A protein surface that mixes oily side chains with charges of both signs is an awkward thing to bind. Covering the hydrophobic groups pays, but stripping water from the charges beside them costs energy. That is the problem posed by this largely helical site on a bacterial DUF2384 domain-containing protein.

The target sequence: MAQSNVAEERSAERESAVLAQALCRAADILDVPDTVLARIIGVSPASISRLRTGAFKLSRKDKAFELGLLFIRMFRGLDAITGADDTSSRSWMRAENLALRGRPIDLAQSIVGLASLVSYVDARRARV

The starting design, a 63-residue minibinder: MFDGMTNEEVIRFLKEKGKTNPDAAEALEFFLGLLEASGLYDKLDQPISRESATILYVFAVRV

Predicted starting complex, target first:
């Protein structure tokens, strides 16, 4: 029992660290500021700063964990579409998108908008 | 990138890349952590999950 609990805690800690690294790396590639990333995953800007240093840990039980996964999924789809061209990806996030009716970086800051972005890039990745 | 691969195939791919690329070696450690957290260490012949492939993409694509 105690050994099982320790293994579960170590696995959760590793999962949290891995998600935090992936999330911050994707945001940096897209040049998404900490204040914006905070709004995307529903935490304070101070929490993003602590996430980067490892002082804040996202649990799979947190909504922020789920939103972080959606953001990473959006990133993967966009990166495939732009051929891993960071300049193009950054511009796409900031340009008015007529189909989505807004700038992707603004849309990402709500659950409905982020889900729409994921659907959009997933569909366009399949066409490429 | 990892779609259609088994977990074992992904491990082998990252091990080979990791010989010359520290980012790939880091991605391997990340992936092993995911398998441990998911309870999939004894199911390496199964396809990589879409979730794992998506997260792993962030670490591996810039290698």
């Amino acid at each position: 029992m105690a050994q099982s609990n320790v293994a579960e805690e170590r696995s959760a800690e590793r999962e949290s660290a891995v998600l935090a690294q992936a999330l911050c790396r994707a945001a940096d590639i897209l040049d998404v500021p900490d204040t914006v990333l905070a709004r995307i995953i529903g935490v304070s800007p101070a929490s993003i700063s602590r996430l980067r240093t490892g002082a804040f840990k996202l649990s799979r039980k947190d909504k922020a964990f789920e939103l972080g996964l959606l953001f990473i999924r959006m990133f993967r789809g966009l990166d495939a579409i732009t051929g891993a061209d960071d300049t193009s990806s950054r511009s796409w996030m900031r340009a008015e998108n007529l189909a989505l009716r807004g700038r992707p970086i603004d849309l990402a800051q709500s659950i409905v908008g982020l889900a729409s972005l994921v659907s959009y890039v997933d569909a366009r990745r399949a066409r490429v | 990138m990892f779609d259609g691969m088994t977990n074992e195939e992904v491990i082998r791919f990252l091990k080979e890349k990791g010989k010359t690329n520290p980012d790939a070696a880091e991605a391997l450690e990340f992936f092993l952590g995911l398998l441990e957290a998911s309870g999939l260490y004894d199911k390496l012949d199964q396809p990589i999950s879409r979730e794992s492939a998506t997260i792993l993409y962030v670490f591996a694509v810039r290698v």

All structures and binding outcomes here are computed, not measured. Each variant is compared with its parent, the best design so far. The first parent is the starting design, which the predictions cannot place reliably on the target.

The predicted effect of Phe30→Asn with Arg62→Val is a reduction in binding. The binder loses an aromatic ring from helix 2 and a positive charge from its C-terminal loop. Neither design has a dependable pose, so contacts cannot explain the result, and neither substitution can be singled out.

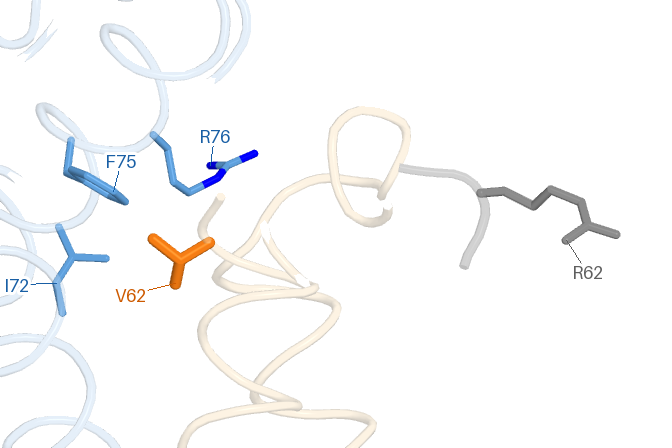
Arg62→Val near target Ile72, Phe75 and Arg76, with the parent laid onto the variant's pose, the old side chain gray, the new one orange and target residues blue. Dashes in these pictures mark polar contacts in a single prediction; the text counts only contacts that most of the models share.

Honestly, the Tyr57→Gln variant looks like a step backward in the predictions. Glutamine keeps a hydrogen-bonding group at this helix 3 position but gives up the broad ring. The ring may matter, though the complex is too uncertain to show how.

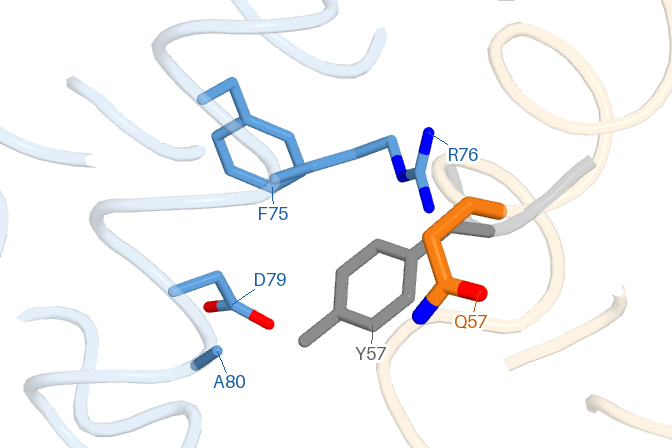
Tyr57→Gln with target Phe75, Arg76, Asp79 and Ala80.

Incorporating Glu36→Tyr and Arg62→Tyr is expected to reduce affinity. Charged residues in helix 2 and the terminal loop both become aromatic, yet the added ring surface does not settle the binder into a definite position.

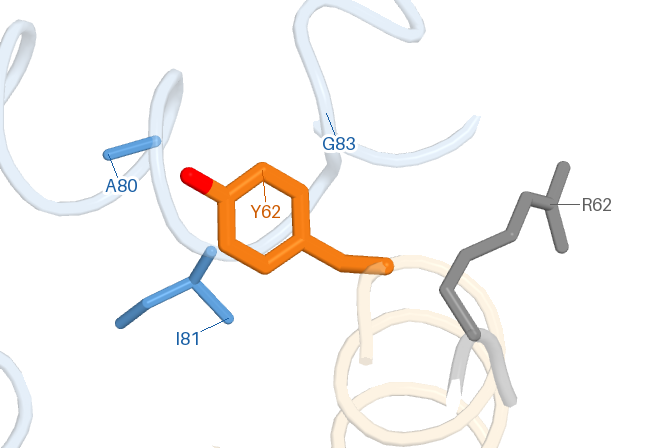
Arg62→Tyr near target Ala80, Ile81 and Gly83, with the parent overlaid on the variant's pose.

The effect of Glu26→Leu with Ile55→Trp, judged against the parent, is a reduction in modelled binding. Helix 2 trades an acid for an oily side chain, and helix 3 takes on a much bulkier one. The binder's placement stays uncertain, and either change could be responsible.

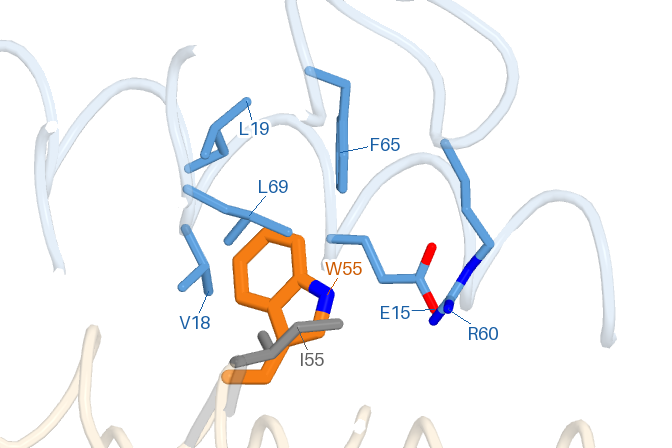
Ile55→Trp near target Glu15, Val18, Leu19 and Leu69, with the parent overlaid on the variant's pose.

On its own, Arg62→Glu looks like a step backward for predicted binding. There are still no trustworthy contacts, but reversing the charge isolates this loop position and suggests that a base suits it better than an acid.

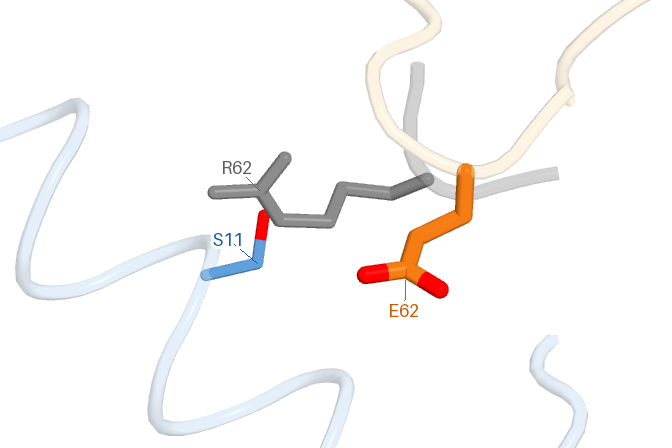
Arg62→Glu near target Ser11, with the parent overlaid on the variant's pose.

Incorporating Phe59→Leu and Arg62→Lys is predicted to leave affinity about the same. Both are conservative, keeping a hydrophobic group on helix 3 and a positive charge in the loop. A tie between two poorly placed designs, however, says little about what a formed interface would tolerate.

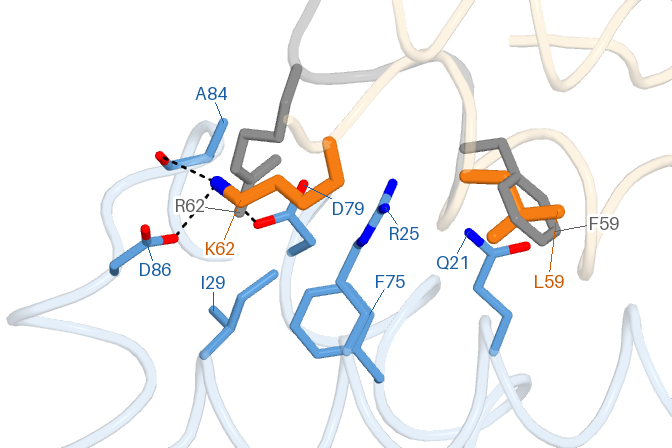
Phe59→Leu and Arg62→Lys with target Gln21, Arg25, Asp79 and Asp86.

The computed effect of Glu26→Gln on binding is neutral. This helix 2 side chain keeps its shape and loses its charge, and there is no reliable complex in which to look for a partner.

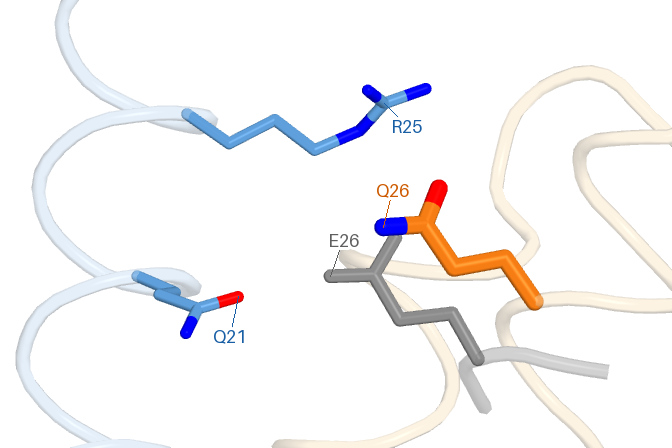
Glu26→Gln with target Gln21 and Arg25.

The variant carrying Glu36→Asp and Tyr57→Ala looks like a step backward in the models. It shortens an acid on helix 2 and strips the ring from helix 3, again without a settled pose. Both variants lacking Tyr57 have now lost ground, although here the second substitution may share the blame.

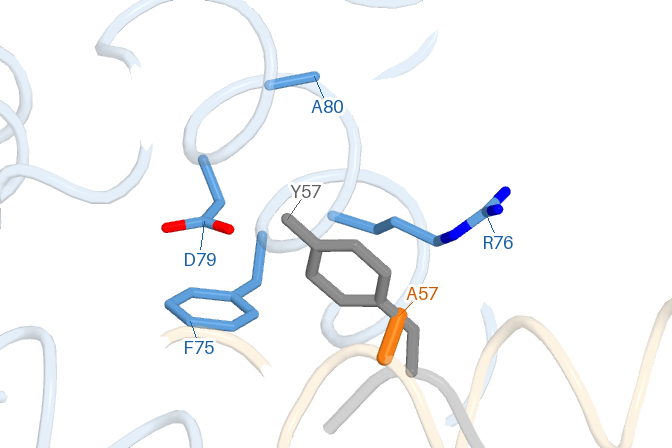
Tyr57→Ala with target Phe75, Arg76, Asp79 and Ala80.

Incorporating Val61→Arg is predicted to boost affinity greatly, and this variant becomes the parent. The binder now takes a well-defined position. From the C-terminal loop, Arg61 lies against target Ile29 and Phe75 and forms salt bridges with target Asp79 and Asp86. Arginine seems well matched to this mixed patch: its hydrocarbon stem can cover oily groups while its charged tip reaches the acids. Valine has neither the length nor the charge.

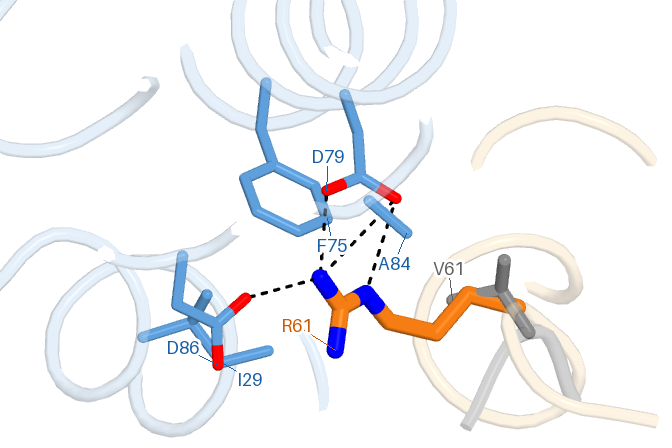
Val61→Arg with target Ile29, Phe75, Asp79 and Asp86.

The predicted effect of Arg50→Val with Ala53→Ser, judged against the new parent, is neutral. Both sit on helix 3. Valine removes a positive charge from beside target Arg73 and only grazes target Arg76, while serine turns alanine's glancing contact with Arg76 into a hydrogen bond. Both changes sound helpful, so the contacts do not explain the tie. Neither is kept.

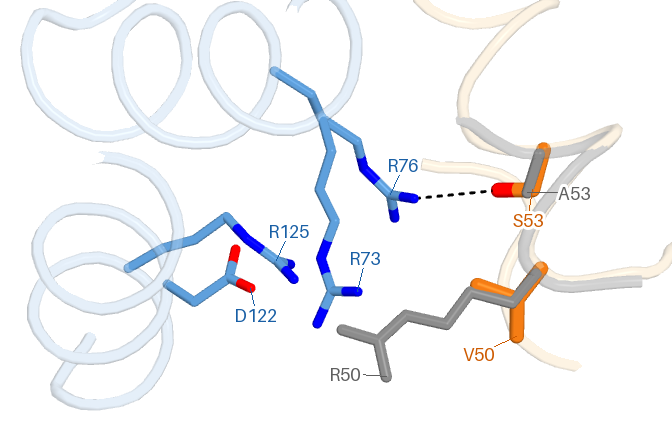
Arg50→Val and Ala53→Ser with target Arg73, Arg76, Asp122 and Arg125.

Honestly, the Thr54→Asp variant looks like a wash in the predictions. On helix 3, threonine rests against target Ile72, Arg73 and Arg76 and hydrogen-bonds to the last. Aspartate makes a salt bridge with Arg76 but loses Ile72. Elsewhere, binder Met1, Asp3 and Val58 pick up contacts with target Arg76, Arg125 and Ala26, respectively. Lost packing and the cost of dehydrating an acid may cancel these gains, and the parent stays.

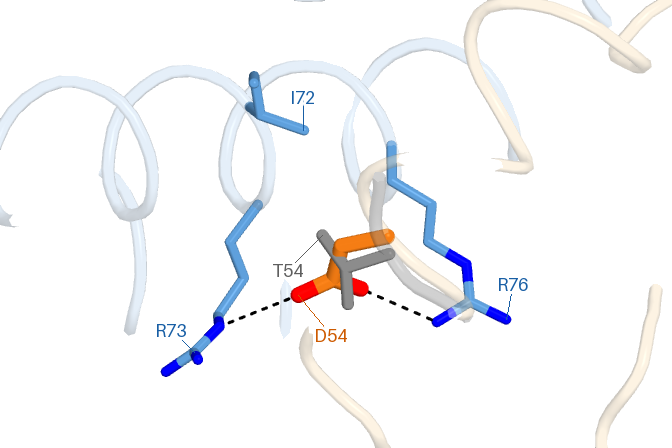
Thr54→Asp with target Ile72, Arg73 and Arg76.

Incorporating Val58→Asp is expected to reduce affinity sharply. In the parent, this helix 3 valine nestles among target Ala22, Arg25 and Phe75. With aspartate, the binder can no longer be placed reliably. Burying a charge in this largely nonpolar spot probably costs more than the nearby arginine can repay.

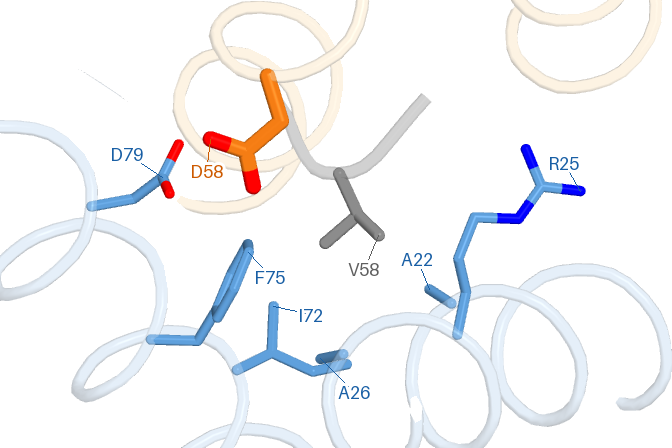
Val58→Asp near target Ala22, Arg25 and Phe75, with the variant overlaid on the parent's pose.

The effect of Phe59→Met on modelled binding is a reduction. The ring, near the end of helix 3, spans target Val18, Gln21, Ala22 and Arg25, whereas methionine reaches only Gln21 and Arg25. Binder Arg62 also loses a hydrogen bond to the backbone of target Ala84, while binder Ala37 and Val58 gain contacts. A slim, flexible chain apparently covers this surface less well than a flat ring.

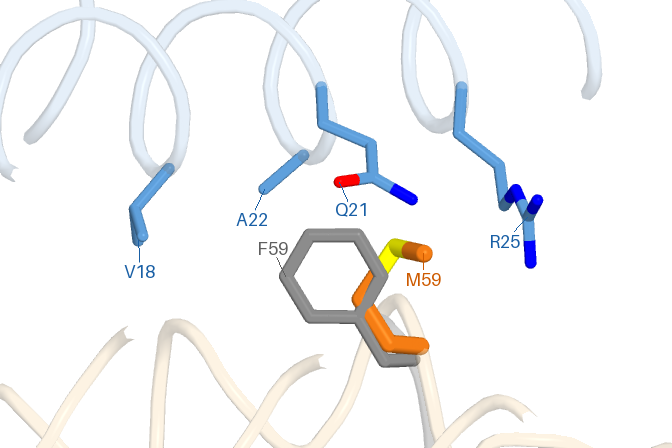
Phe59→Met with target Val18, Gln21, Ala22 and Arg25.

The Arg61→Trp variant looks like a long step backward in predicted binding, and its pose becomes uncertain. Tryptophan offers plenty of surface for target Ile29 and Phe75, but it cannot replace the salt bridges to Asp79 and Asp86. With both a small and a large hydrophobic residue faring poorly here, arginine's charge is probably central to its advantage.

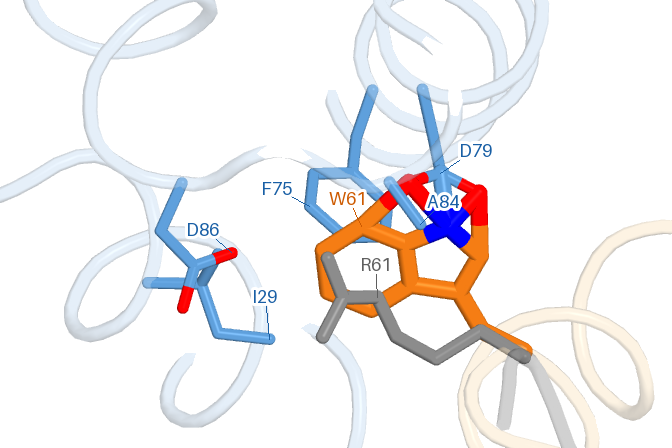
Arg61→Trp with target Ile29, Phe75, Asp79 and Asp86.

Incorporating Phe59→Asp is predicted to reduce affinity severely. Aspartate makes a hydrogen bond to target Gln21 and a salt bridge with target Arg25, but the ring's packing is gone, and binder Arg62 lets go of target Ala84 and Asp86. New contacts from binder Ala37 and Val58 again fail to compensate. The order of phenylalanine, then methionine, then aspartate suggests that nonpolar coverage is worth more here than polar pairing.

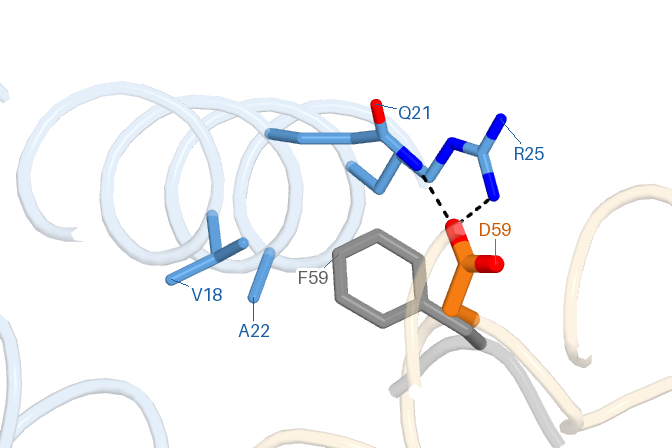
Phe59→Asp with target Val18, Gln21, Ala22 and Arg25.

The computed effect of Leu34→Val is a large reduction in binding. Leucine reaches from helix 2 to target Val18, while the shorter valine makes no lasting contact. Binder Glu36 also loses its salt bridge with target Arg14, and binder Ala37 comes away from target Glu15. Valine branches close to the backbone and is less comfortable in a helix, so this small change may disturb how the whole stretch sits.

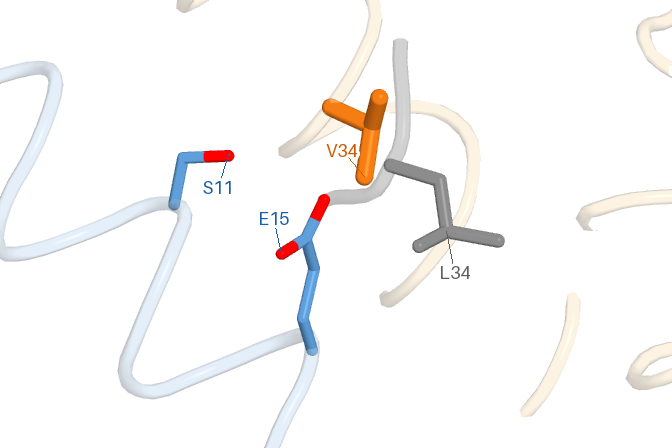
Leu34→Val near target Ser11 and Glu15, with the parent overlaid on the variant's pose.

Honestly, the Gly33→Ile variant looks like an improvement in the predictions, and it becomes the parent. Glycine only brushes target Arg14, whereas isoleucine extends from helix 2 to lie against both Arg14 and Val18. Binder Asp3 also gains a salt bridge with target Arg125. The new side chain plausibly fills a gap beside binder Leu34, widening the hydrophobic contact.

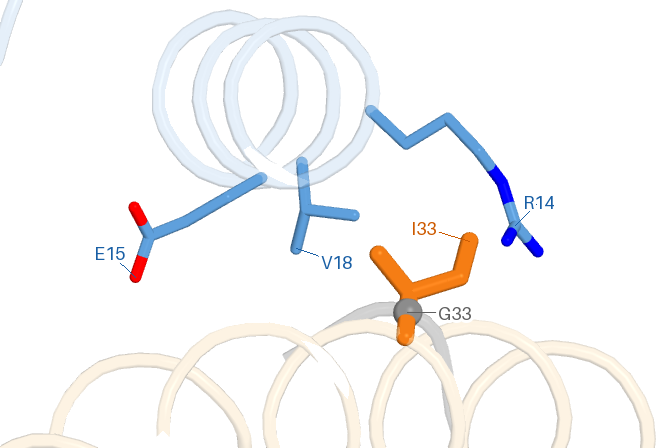
Gly33→Ile with target Arg14, Glu15 and Val18.

Incorporating Tyr41→Glu and Thr54→Asp is expected to boost affinity, and both are kept. Position 41, in a binder loop, has no persistent target contact before or after. Asp54 again gives up target Ile72 and trades a hydrogen bond to target Arg76 for a salt bridge. The backbone of binder Met1 gains a hydrogen bond to that arginine, and binder Arg50 and Val58 settle against target Arg73 and Ala26, respectively. Thr54→Asp alone was neutral in the earlier parent, so the gain could come from Glu41, from the presence of Ile33, or from the combination.

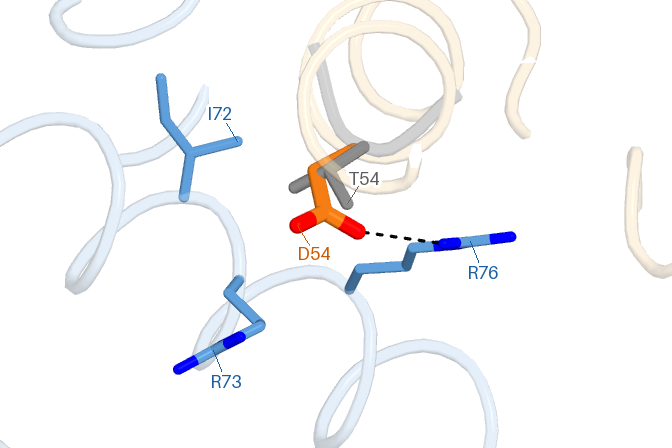
Thr54→Asp with target Ile72, Arg73 and Arg76.

That last variant is the best overall. It carries Gly33→Ile, Tyr41→Glu, Thr54→Asp and Val61→Arg, has a confidently modelled interface, and is predicted to bind far better than the starting design.

The final sequence: MFDGMTNEEVIRFLKEKGKTNPDAAEALEFFLILLEASGLEDKLDQPISRESADILYVFARRV

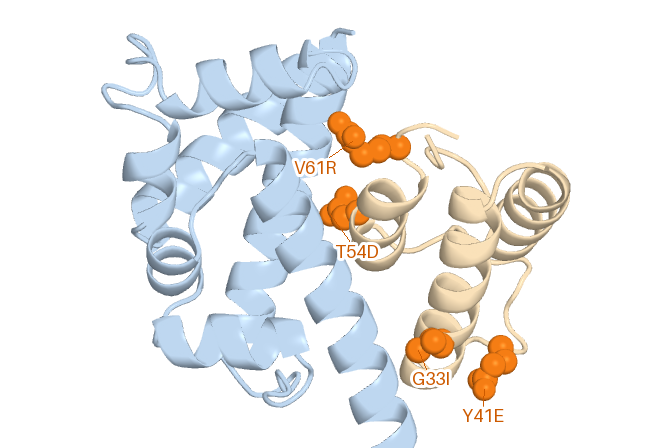
The final complex, with the target pale blue, the binder pale orange and the side chains that differ from the start as orange spheres.

Above all, the predictions favor arginine at binder position 61, where it crosses target Ile29 and Phe75 and pairs with Asp79 and Asp86. They also favor a hydrophobic center. On helix 3, that means valine at 58 and an aromatic ring at 59, against target Ala22 and Arg25, with tyrosine at 57 covering target Phe75 and hydrogen-bonding to Asp79. On helix 2, it means isoleucine at 33 and leucine at 34, which join Phe30 around target Val18.

Around that center, the models favor complementary charges: a base at binder position 62 for target Asp86 and, less certainly, an acid at 54 for target Arg76. They disfavor acids at 58 or 59, a shorter side chain at 34, loss of the ring at 57, and a hydrophobic residue at 61. On this surface, a new salt bridge is not predicted to make up for lost packing at the center.